User: My target is barrier-to-autointegration factor-like protein from Decapoda: MSTTSQKHRNFVAEPMGEKEVTQLAGIGNVLGERLASKGFDKAYVVLGQFLVLKKNRDLFIDWLKDTAGANAKQSGDCHQCLSDWCEEFL

My starting nanobody is: QVQLVESGGGLVQPGGSLRLSCAASGFTFEGYFMIWVRQAPGKGPEWIAYIILDVGLNRDDSTKGRFTISRDNAKNTLYLQMTSLKPEDTALYYCARLNIPYASLDYRGPGTQVTVSS

Backbone model:
């Protein structure tokens, strides 16, 4: 039984392609706007940062908090979403 | 046009080391994500390690700590340093360009054979 959100499950069901950053679990319209304003408008740009940080949870959470003001739940959900996507496709 | 040419394979004893090279031409090498893939006889392709800018990431736990991906953008060359080689590492090793958002490979080289045998 999955404990993940529907948004999470939808995101990891297929390669992300050109999906907007707001399609990531944990990233709603407010965070998405902040991220987009700094050049992180596509999910794959956030994935790039996640991979450059070697998927490290604490580093990614700190980056997302510093960059867009994400709270602990939002940043944890986003990290888990990207981690699960990479496990499936990379 | 895009070319990837691997070298450095060969016959090596268990426990040995090899450094594979992948010479790239026909594209702006430093702007692309790269991957090493291996394929043993009778098996499907196995993604080993990929590199984002200068950050290498291993896909397969069995090679983690033994195989290290790296690149030299000034020489347009991708590397795979292999240590503590085992007979099960015997395979054709090839490099490819990795399209991460789509989880796909768009160009690959012909590969270099690595045979680990006593």
């Amino acid at each position: 039984m999955s404990t993940t959100s529907q948004k999470h499950r939808n995101f990891v069901a297929e390669p992300m392609g050109e999906k907007e950053v707001t399609q990531l679990a944990g990233i709603g319209n407010v965070l998405g706007e902040r991220l987009a304003s700094k050049g992180f408008d596509k999910a794959y740009v956030v994935l790039g940062q996640f991979l450059v940080l070697k998927k490290n949870r604490d580093l990614f959470i700190d980056w997302l908090k510093d960059t867009a003001g994400a709270n602990a739940k939002q940043s944890g959900d986003c990290h888990q979403c990207l981690s699960d996507w990479c496990e499936e496709f990379l | 046009q895009v070319q990837l040419v691997e070298s450095g394979g060969g016959l090596v004893q268990p426990g040995g080391s090899l450094r594979l090279s992948c010479a790239a031409s026909g594209f702006t090498f430093e702007g692309y994500f790269m991957i090493w893939v291996r394929q043993a006889p009778g098996k499907g392709p196995e993604w080993i390690a990929y590199i984002i800018l200068d950050v290498g990431l291993n896909r397969d736990d069995s090679t983690k700590g033994r195989f290290t991906i790296s690149r030299d953008n000034a020489k347009n060359t991708l590397y795979l340093q292999m240590t503590s080689l085992k007979p099960e590492d015997t395979a054709l090793y090839y490099c490819a360009r990795l399209n991460i958002p789509y989880a796909s490979l768009d160009y690959r080289g012909p590969g270099t054979q690595v045979t680990v045998s006593s």

How does it sit?

Expert: The structures and binding outcomes here all come from computational prediction, not measurement. Numbering is sequential along each chain, and residues are the binder's unless marked as the target's.

In CDR2, Tyr50, Ile52, Val55 and Leu57 cover target Leu51, Val52 and Lys54. Framework Trp47 joins Tyr50, Arg59 and Ile100 around the target's terminal Leu90. In CDR3, Pro101 makes backbone hydrogen bonds with target Met16 and Gly17, and Ala103 meets target Phe89.

User: Tyr102 rests on target Gly17. Is Y102R better, worse or a tie?

Expert: Far worse, by prediction. Arginine only grazes target Pro15, and probably cannot replace the flat ring against the glycine.

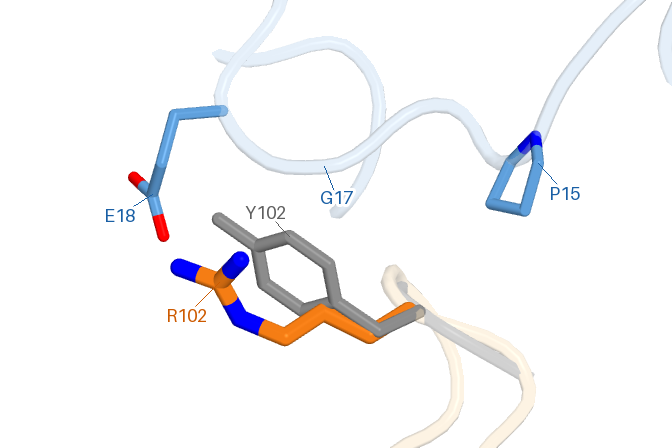
Y102R near target Pro15, Gly17 and Glu18, with the old side chain gray, the new one orange and target residues blue. Here and below, any dashes link polar atoms that lie close in one sampled model; only those that persist from model to model count as bonds in the text.

User: Val55 touches target Val52 and Lys54. Any benefit from V55L?

Expert: None, it is a large predicted liability. Leucine keeps both contacts, but Tyr50 and Leu57 lose target Leu51, and Trp47 loses target Leu90. The extra bulk may displace its neighbours.

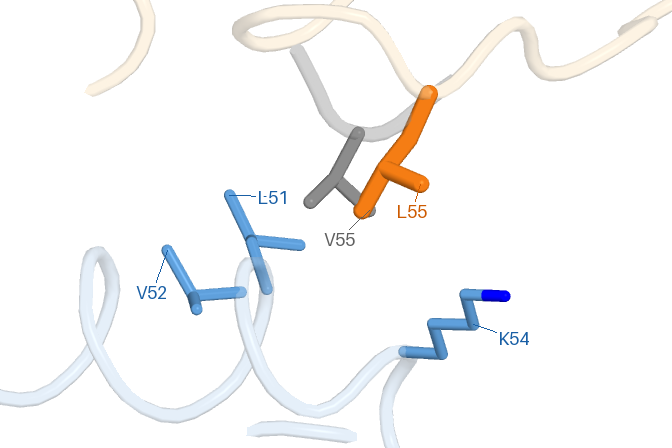
V55L beside target Leu51, Val52 and Lys54.

User: Phe33 in CDR1 has no steady target contact. Is F33L a stronger binder?

Expert: Yes, it is predicted stronger and becomes the best design so far. Leucine has no steady contact either, and Ile100 loses target Leu51, so the contacts don't explain the gain.

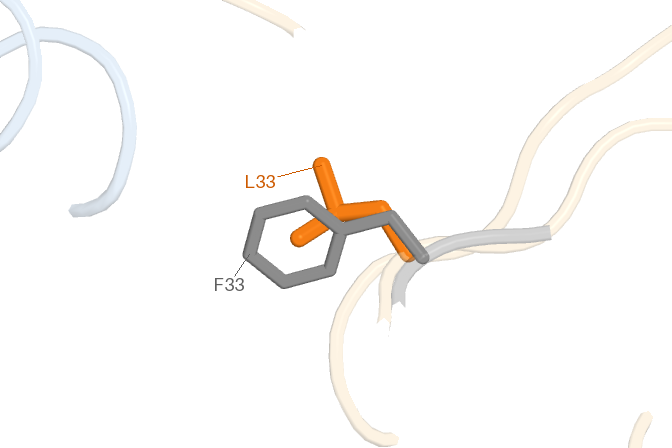
F33L, with no target residue close enough to draw.

User: With Leu33 in place, Tyr102 still lies against target Gly17. Does Y102A make the binder stick better?

Expert: No, modelled binding gets worse. Alanine merely brushes target Pro15, again suggesting that the ring's contact helps in this design.

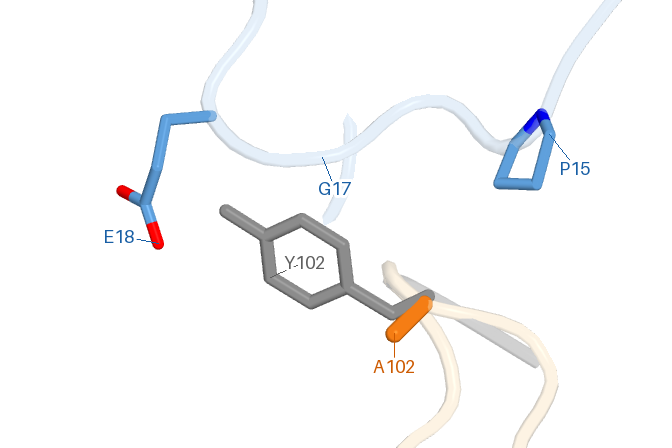
Y102A near target Pro15, Gly17 and Glu18.

User: Leu57 meets target Leu51, Lys54 and Lys55. Does L57F improve binding, or is it a liability?

Expert: Neither, it is predicted neutral, so leucine stays. Phenylalanine reaches the same residues. Tyr50 gains a hydrogen bond to target Lys55 while Val55 loses target Val52, perhaps an even trade.

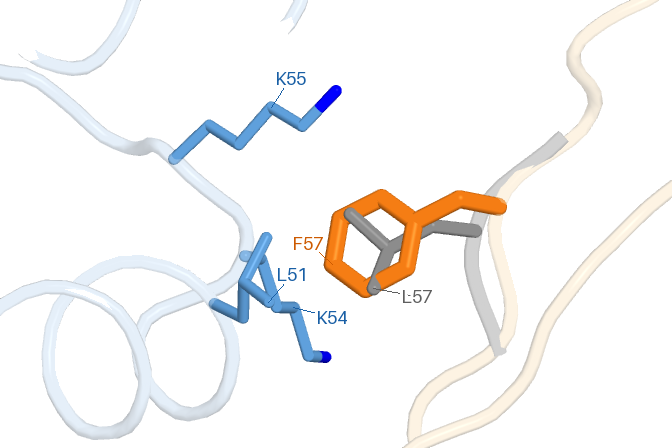
L57F beside target Leu51, Lys54 and Lys55.

User: Pro101 touches target Gly17 and Tyr44, besides making its backbone bonds. Which way would P101Y move binding?

Expert: Sharply downward, in the prediction. Tyrosine retains those interactions, so contacts offer no explanation. Proline's rigidity may hold CDR3 in shape.

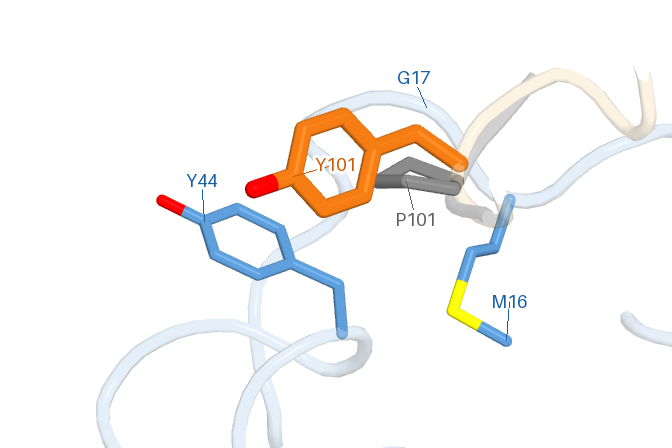
P101Y with target Met16, Gly17 and Tyr44.

User: This step pairs L57R with Y102Q, replacing residues that touch target Leu51, Lys54, Lys55 and Gly17. Better, worse or tie?

Expert: Predicted far worse, and the binder cannot be placed reliably. The target's lysines may repel arginine, but neither change can be blamed alone.

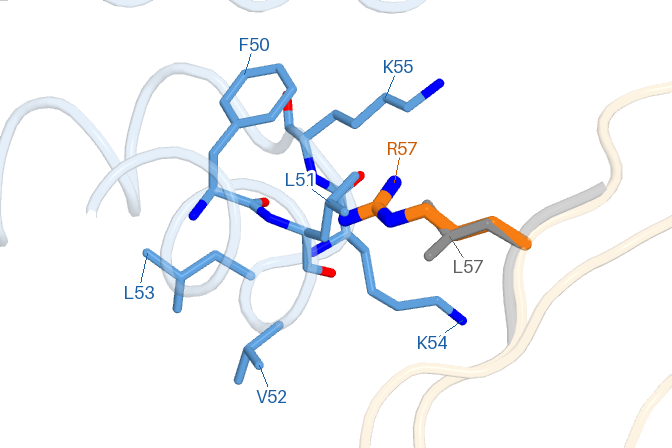
L57R laid onto the earlier pose, near target Leu51, Lys54 and Lys55.

User: Arg59 lies against target Leu90 and hydrogen-bonds to its backbone. Any benefit from R59G?

Expert: None, computed binding falls steeply. Glycine makes no lasting contact and the pose shifts, with Tyr50 losing target Leu90 and Leu57 losing target Lys55. Arginine probably anchors the target's chain end.

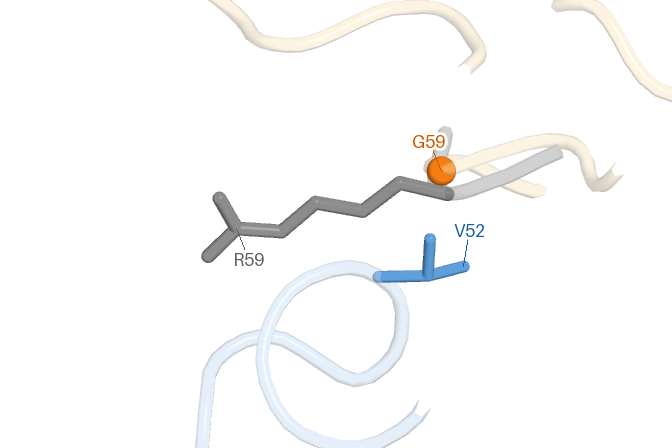
R59G near target Val52, with the old binder laid onto the new pose.

User: Tyr50 contacts target Leu51 and Leu90, while Leu53 grazes target Val52. Is Y50M with L53N stronger?

Expert: No, it is predicted much weaker, with no dependable pose. Losing the ring between two target leucines could be responsible, though this step doesn't separate the changes.

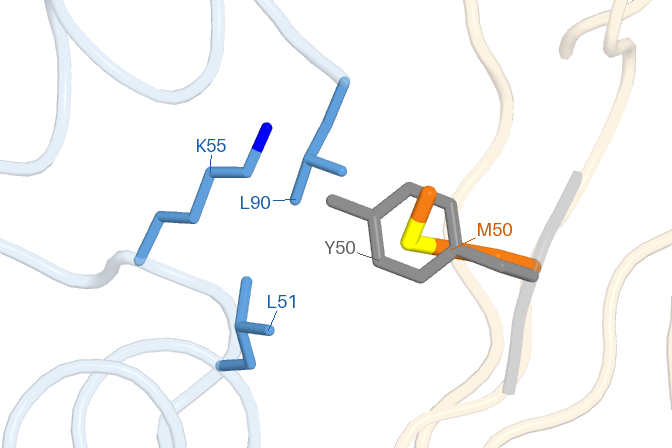
Y50M laid onto the earlier pose, near target Leu51, Lys55 and Leu90.

User: Leu57 still meets target Leu51, Lys54 and Lys55. Does L57W make the binder stick better?

Expert: No, expected binding is worse. Tryptophan keeps only the lysines, Tyr50 also loses target Leu51, and Ile52 loses target Gly48 and Val52. Since phenylalanine is tolerated, the double ring is probably too large.

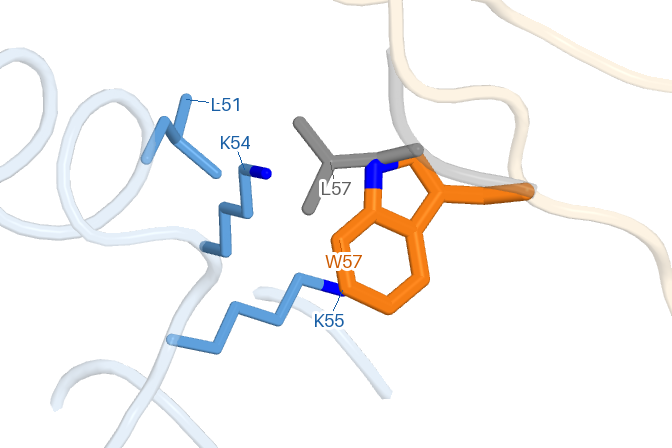
L57W beside target Leu51, Lys54 and Lys55.

User: Tyr50 bridges target Leu51 and Leu90. Is Y50H an improvement or a liability?

Expert: A severe predicted liability, leaving the pose uncertain. The smaller, more polar ring probably suits those leucines poorly.

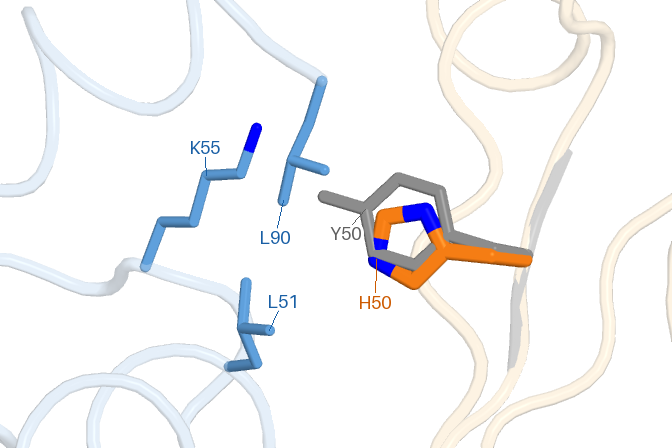
Y50H laid onto the earlier pose, near target Leu51, Lys55 and Leu90.

User: Leu98 in CDR3 just reaches target Leu90. Which way would L98Y move binding?

Expert: Upward, by prediction, making this the best design so far. Tyrosine settles against target Leu90 and hydrogen-bonds to the backbone of target Phe89, a bond leucine's side chain cannot make and a likely source of the gain.

Elsewhere, Leu33 reaches target Leu90, Tyr50 bonds to target Lys55 and Ala103 meets target Pro15. Some CDR2 packing is lost, as is Pro101's bond to target Met16.

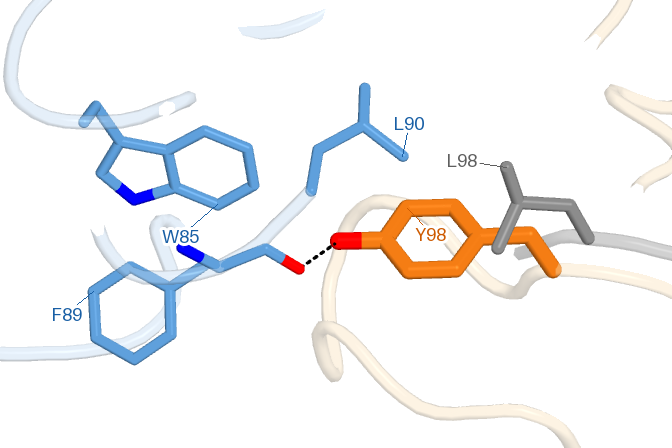
L98Y with target Trp85, Phe89 and Leu90.

User: With Tyr98 carried forward, Leu57 touches only target Lys54 and Lys55. Is L57F here better, worse or a tie?

Expert: A predicted tie, so leucine stays. Phenylalanine reaches target Leu51 while Tyr50 loses it, possibly cancelling out. Added CDR3 contacts with target Met16, Gly17 and Tyr44 bring no evident gain.

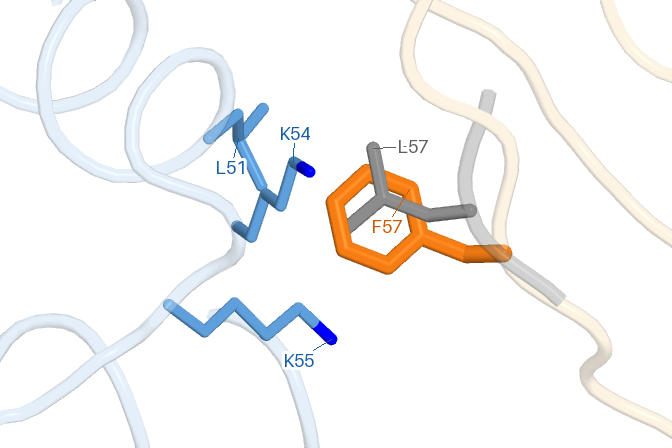
L57F near target Leu51, Lys54 and Lys55.

User: Tyr50 engages target Leu51, Leu90 and Lys55, and Leu57 target Lys54 and Lys55. Any benefit from Y50S with L57Q?

Expert: None, the pair is predicted far worse. Serine has no stable contact, glutamine only skims target Lys55, and Trp47, Val55 and Ile100 lose contacts, although Pro101 gains some. Together, the polar replacements probably remove too much hydrophobic surface.

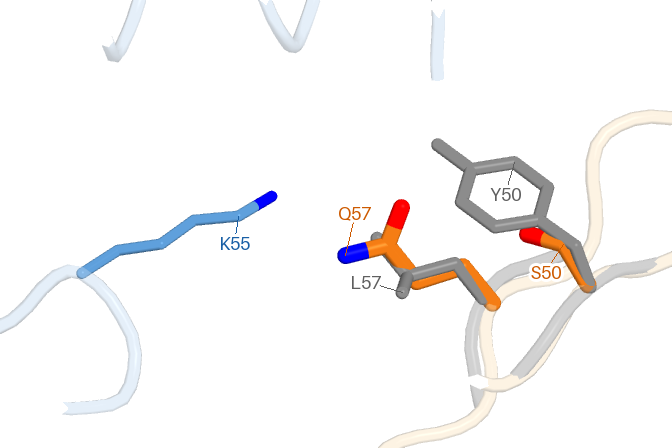
Y50S and L57Q near target Lys55, with the old binder laid onto the new pose.

User: Ile52 rests on target Leu51. Is I52Y stronger?

Expert: No, it is predicted equivalent and isn't kept. Tyrosine spans target Gly48, Leu51 and Val52, but Ile100 loses target Leu47, which may offset the wider coverage.

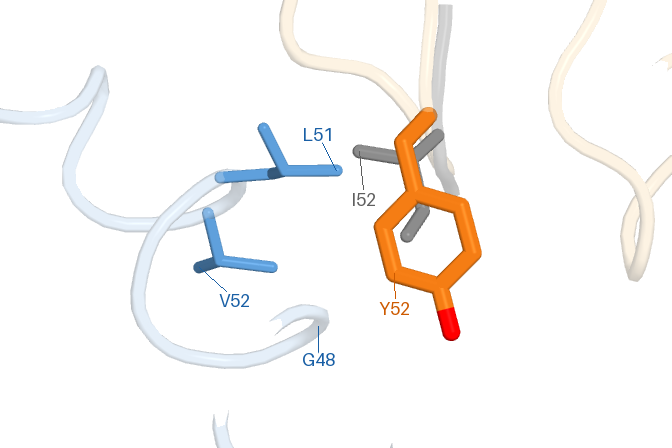
I52Y beside target Gly48, Leu51 and Val52.

User: Ala103 sits among target Pro15, Trp85 and Phe89. Does A103V make the binder stick better?

Expert: No, modelled binding worsens. Valine keeps those partners, and Pro101 and Tyr102 gain contacts, but Leu33 loses target Leu90. The branched side chain may crowd this spot.

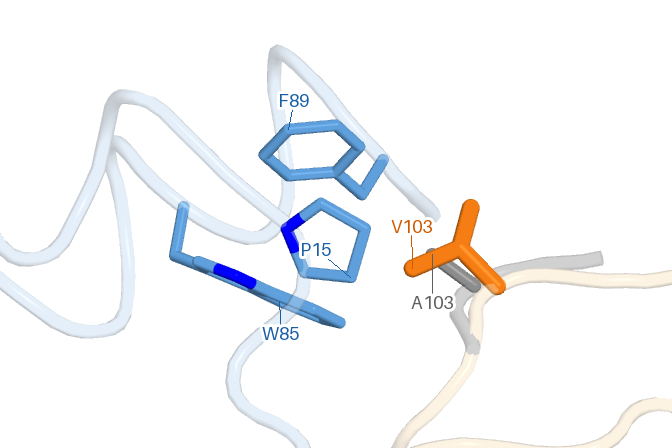
A103V among target Pro15, Trp85 and Phe89.

User: Ile52 contacts target Leu51, and Tyr102 now only brushes target Pro15. Does I52Y with Y102A help or hurt?

Expert: It improves predicted binding, and both changes enter the best design so far. Tyr52 covers target Gly48, Leu51 and Val52, while Ala102 grazes target Pro15.

I52Y alone ties and Y102A hurts an earlier design, so the benefit seems to depend on context. Tyr102 has already left target Gly17, which may make its ring dispensable, but the contacts don't fully explain the gain.

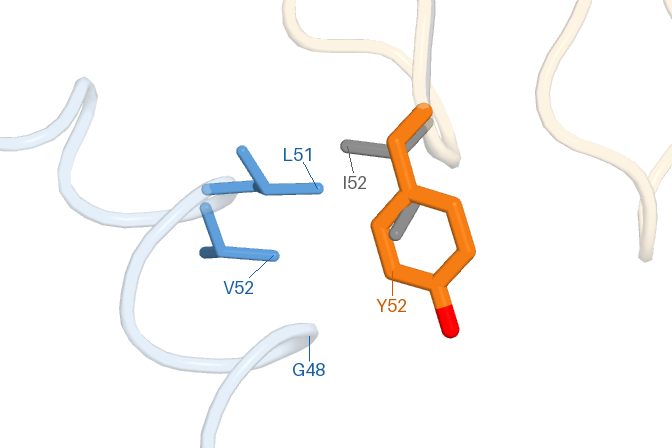
I52Y with target Gly48, Leu51 and Val52.

User: Ala103 still meets target Pro15, Trp85 and Phe89. Which way would A103G move binding?

Expert: Probably nowhere: the prediction is about level, so alanine stays. Glycine hardly reaches those residues, but Tyr98 gains packing against target Phe89, perhaps compensating.

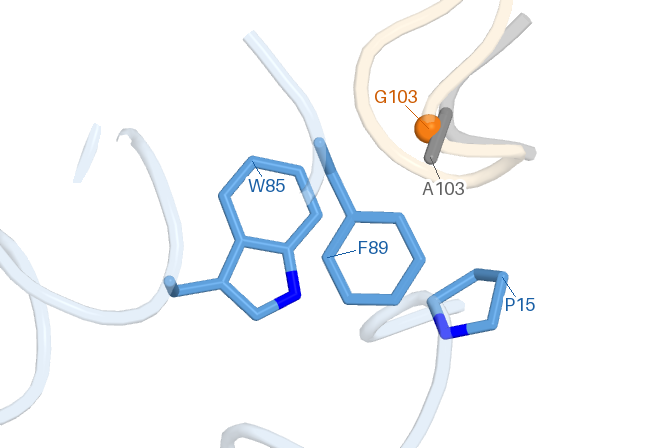
A103G near target Pro15, Trp85 and Phe89.

User: Val55 lies against target Val52 and Lys54. Is V55A better, worse or a tie?

Expert: A computed tie, so valine stays. Alanine keeps both contacts, suggesting that a small side chain suffices.

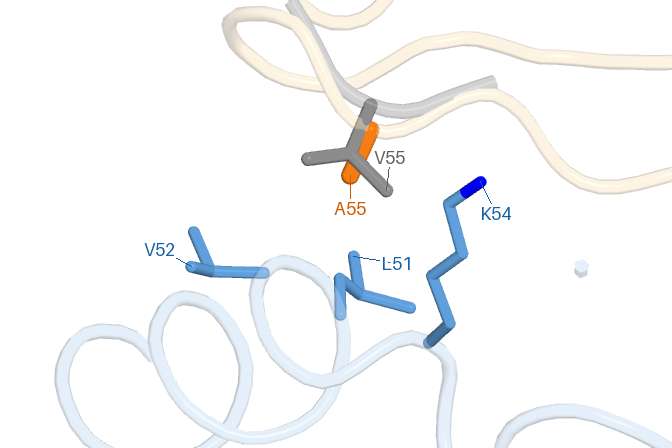
V55A beside target Leu51, Val52 and Lys54.

User: Which design is best overall, and what does this target want?

Expert: The best carries F33L, I52Y, L98Y and Y102A. It is predicted to bind far better than the start, with a confidently modelled interface. Its sequence is: QVQLVESGGGLVQPGGSLRLSCAASGFTFEGYLMIWVRQAPGKGPEWIAYIYLDVGLNRDDSTKGRFTISRDNAKNTLYLQMTSLKPEDTALYYCARYNIPAASLDYRGPGTQVTVSS

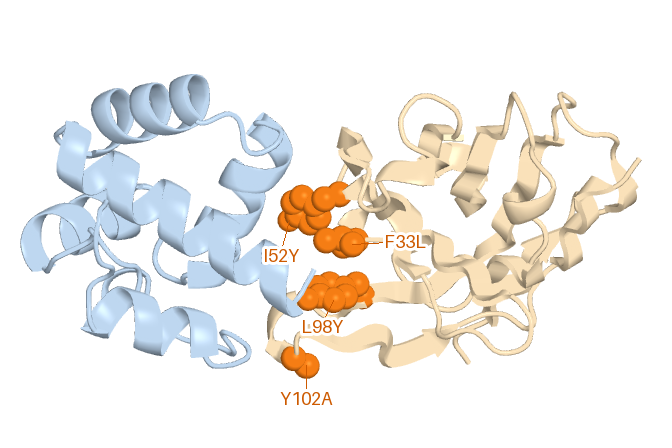
The final complex, with the target pale blue, the binder pale orange and the changed side chains as orange spheres.

The predictions favor hydrophobic cover over target Leu51 and Leu90, secured by hydrogen bonds to the backbone at the target's chain end. Tyr50 bridges those leucines, Arg59 and Tyr98 supply the bonds, and leucine is preferred to phenylalanine at nearby binder position 33. Rigid Pro101 suits the target's loop at Gly17.

Around that core, they favor valine or alanine at binder position 55, leucine or phenylalanine at 57, and alanine or glycine at 103. Tyr52 shows a benefit only when paired with Ala102.

They disfavor leucine at 55, tryptophan at 57 and valine at 103, all probably too bulky. They also argue against smaller or more polar residues at 50, giving up Arg59 or Pro101, and removing Tyr102 while it still rests on target Gly17.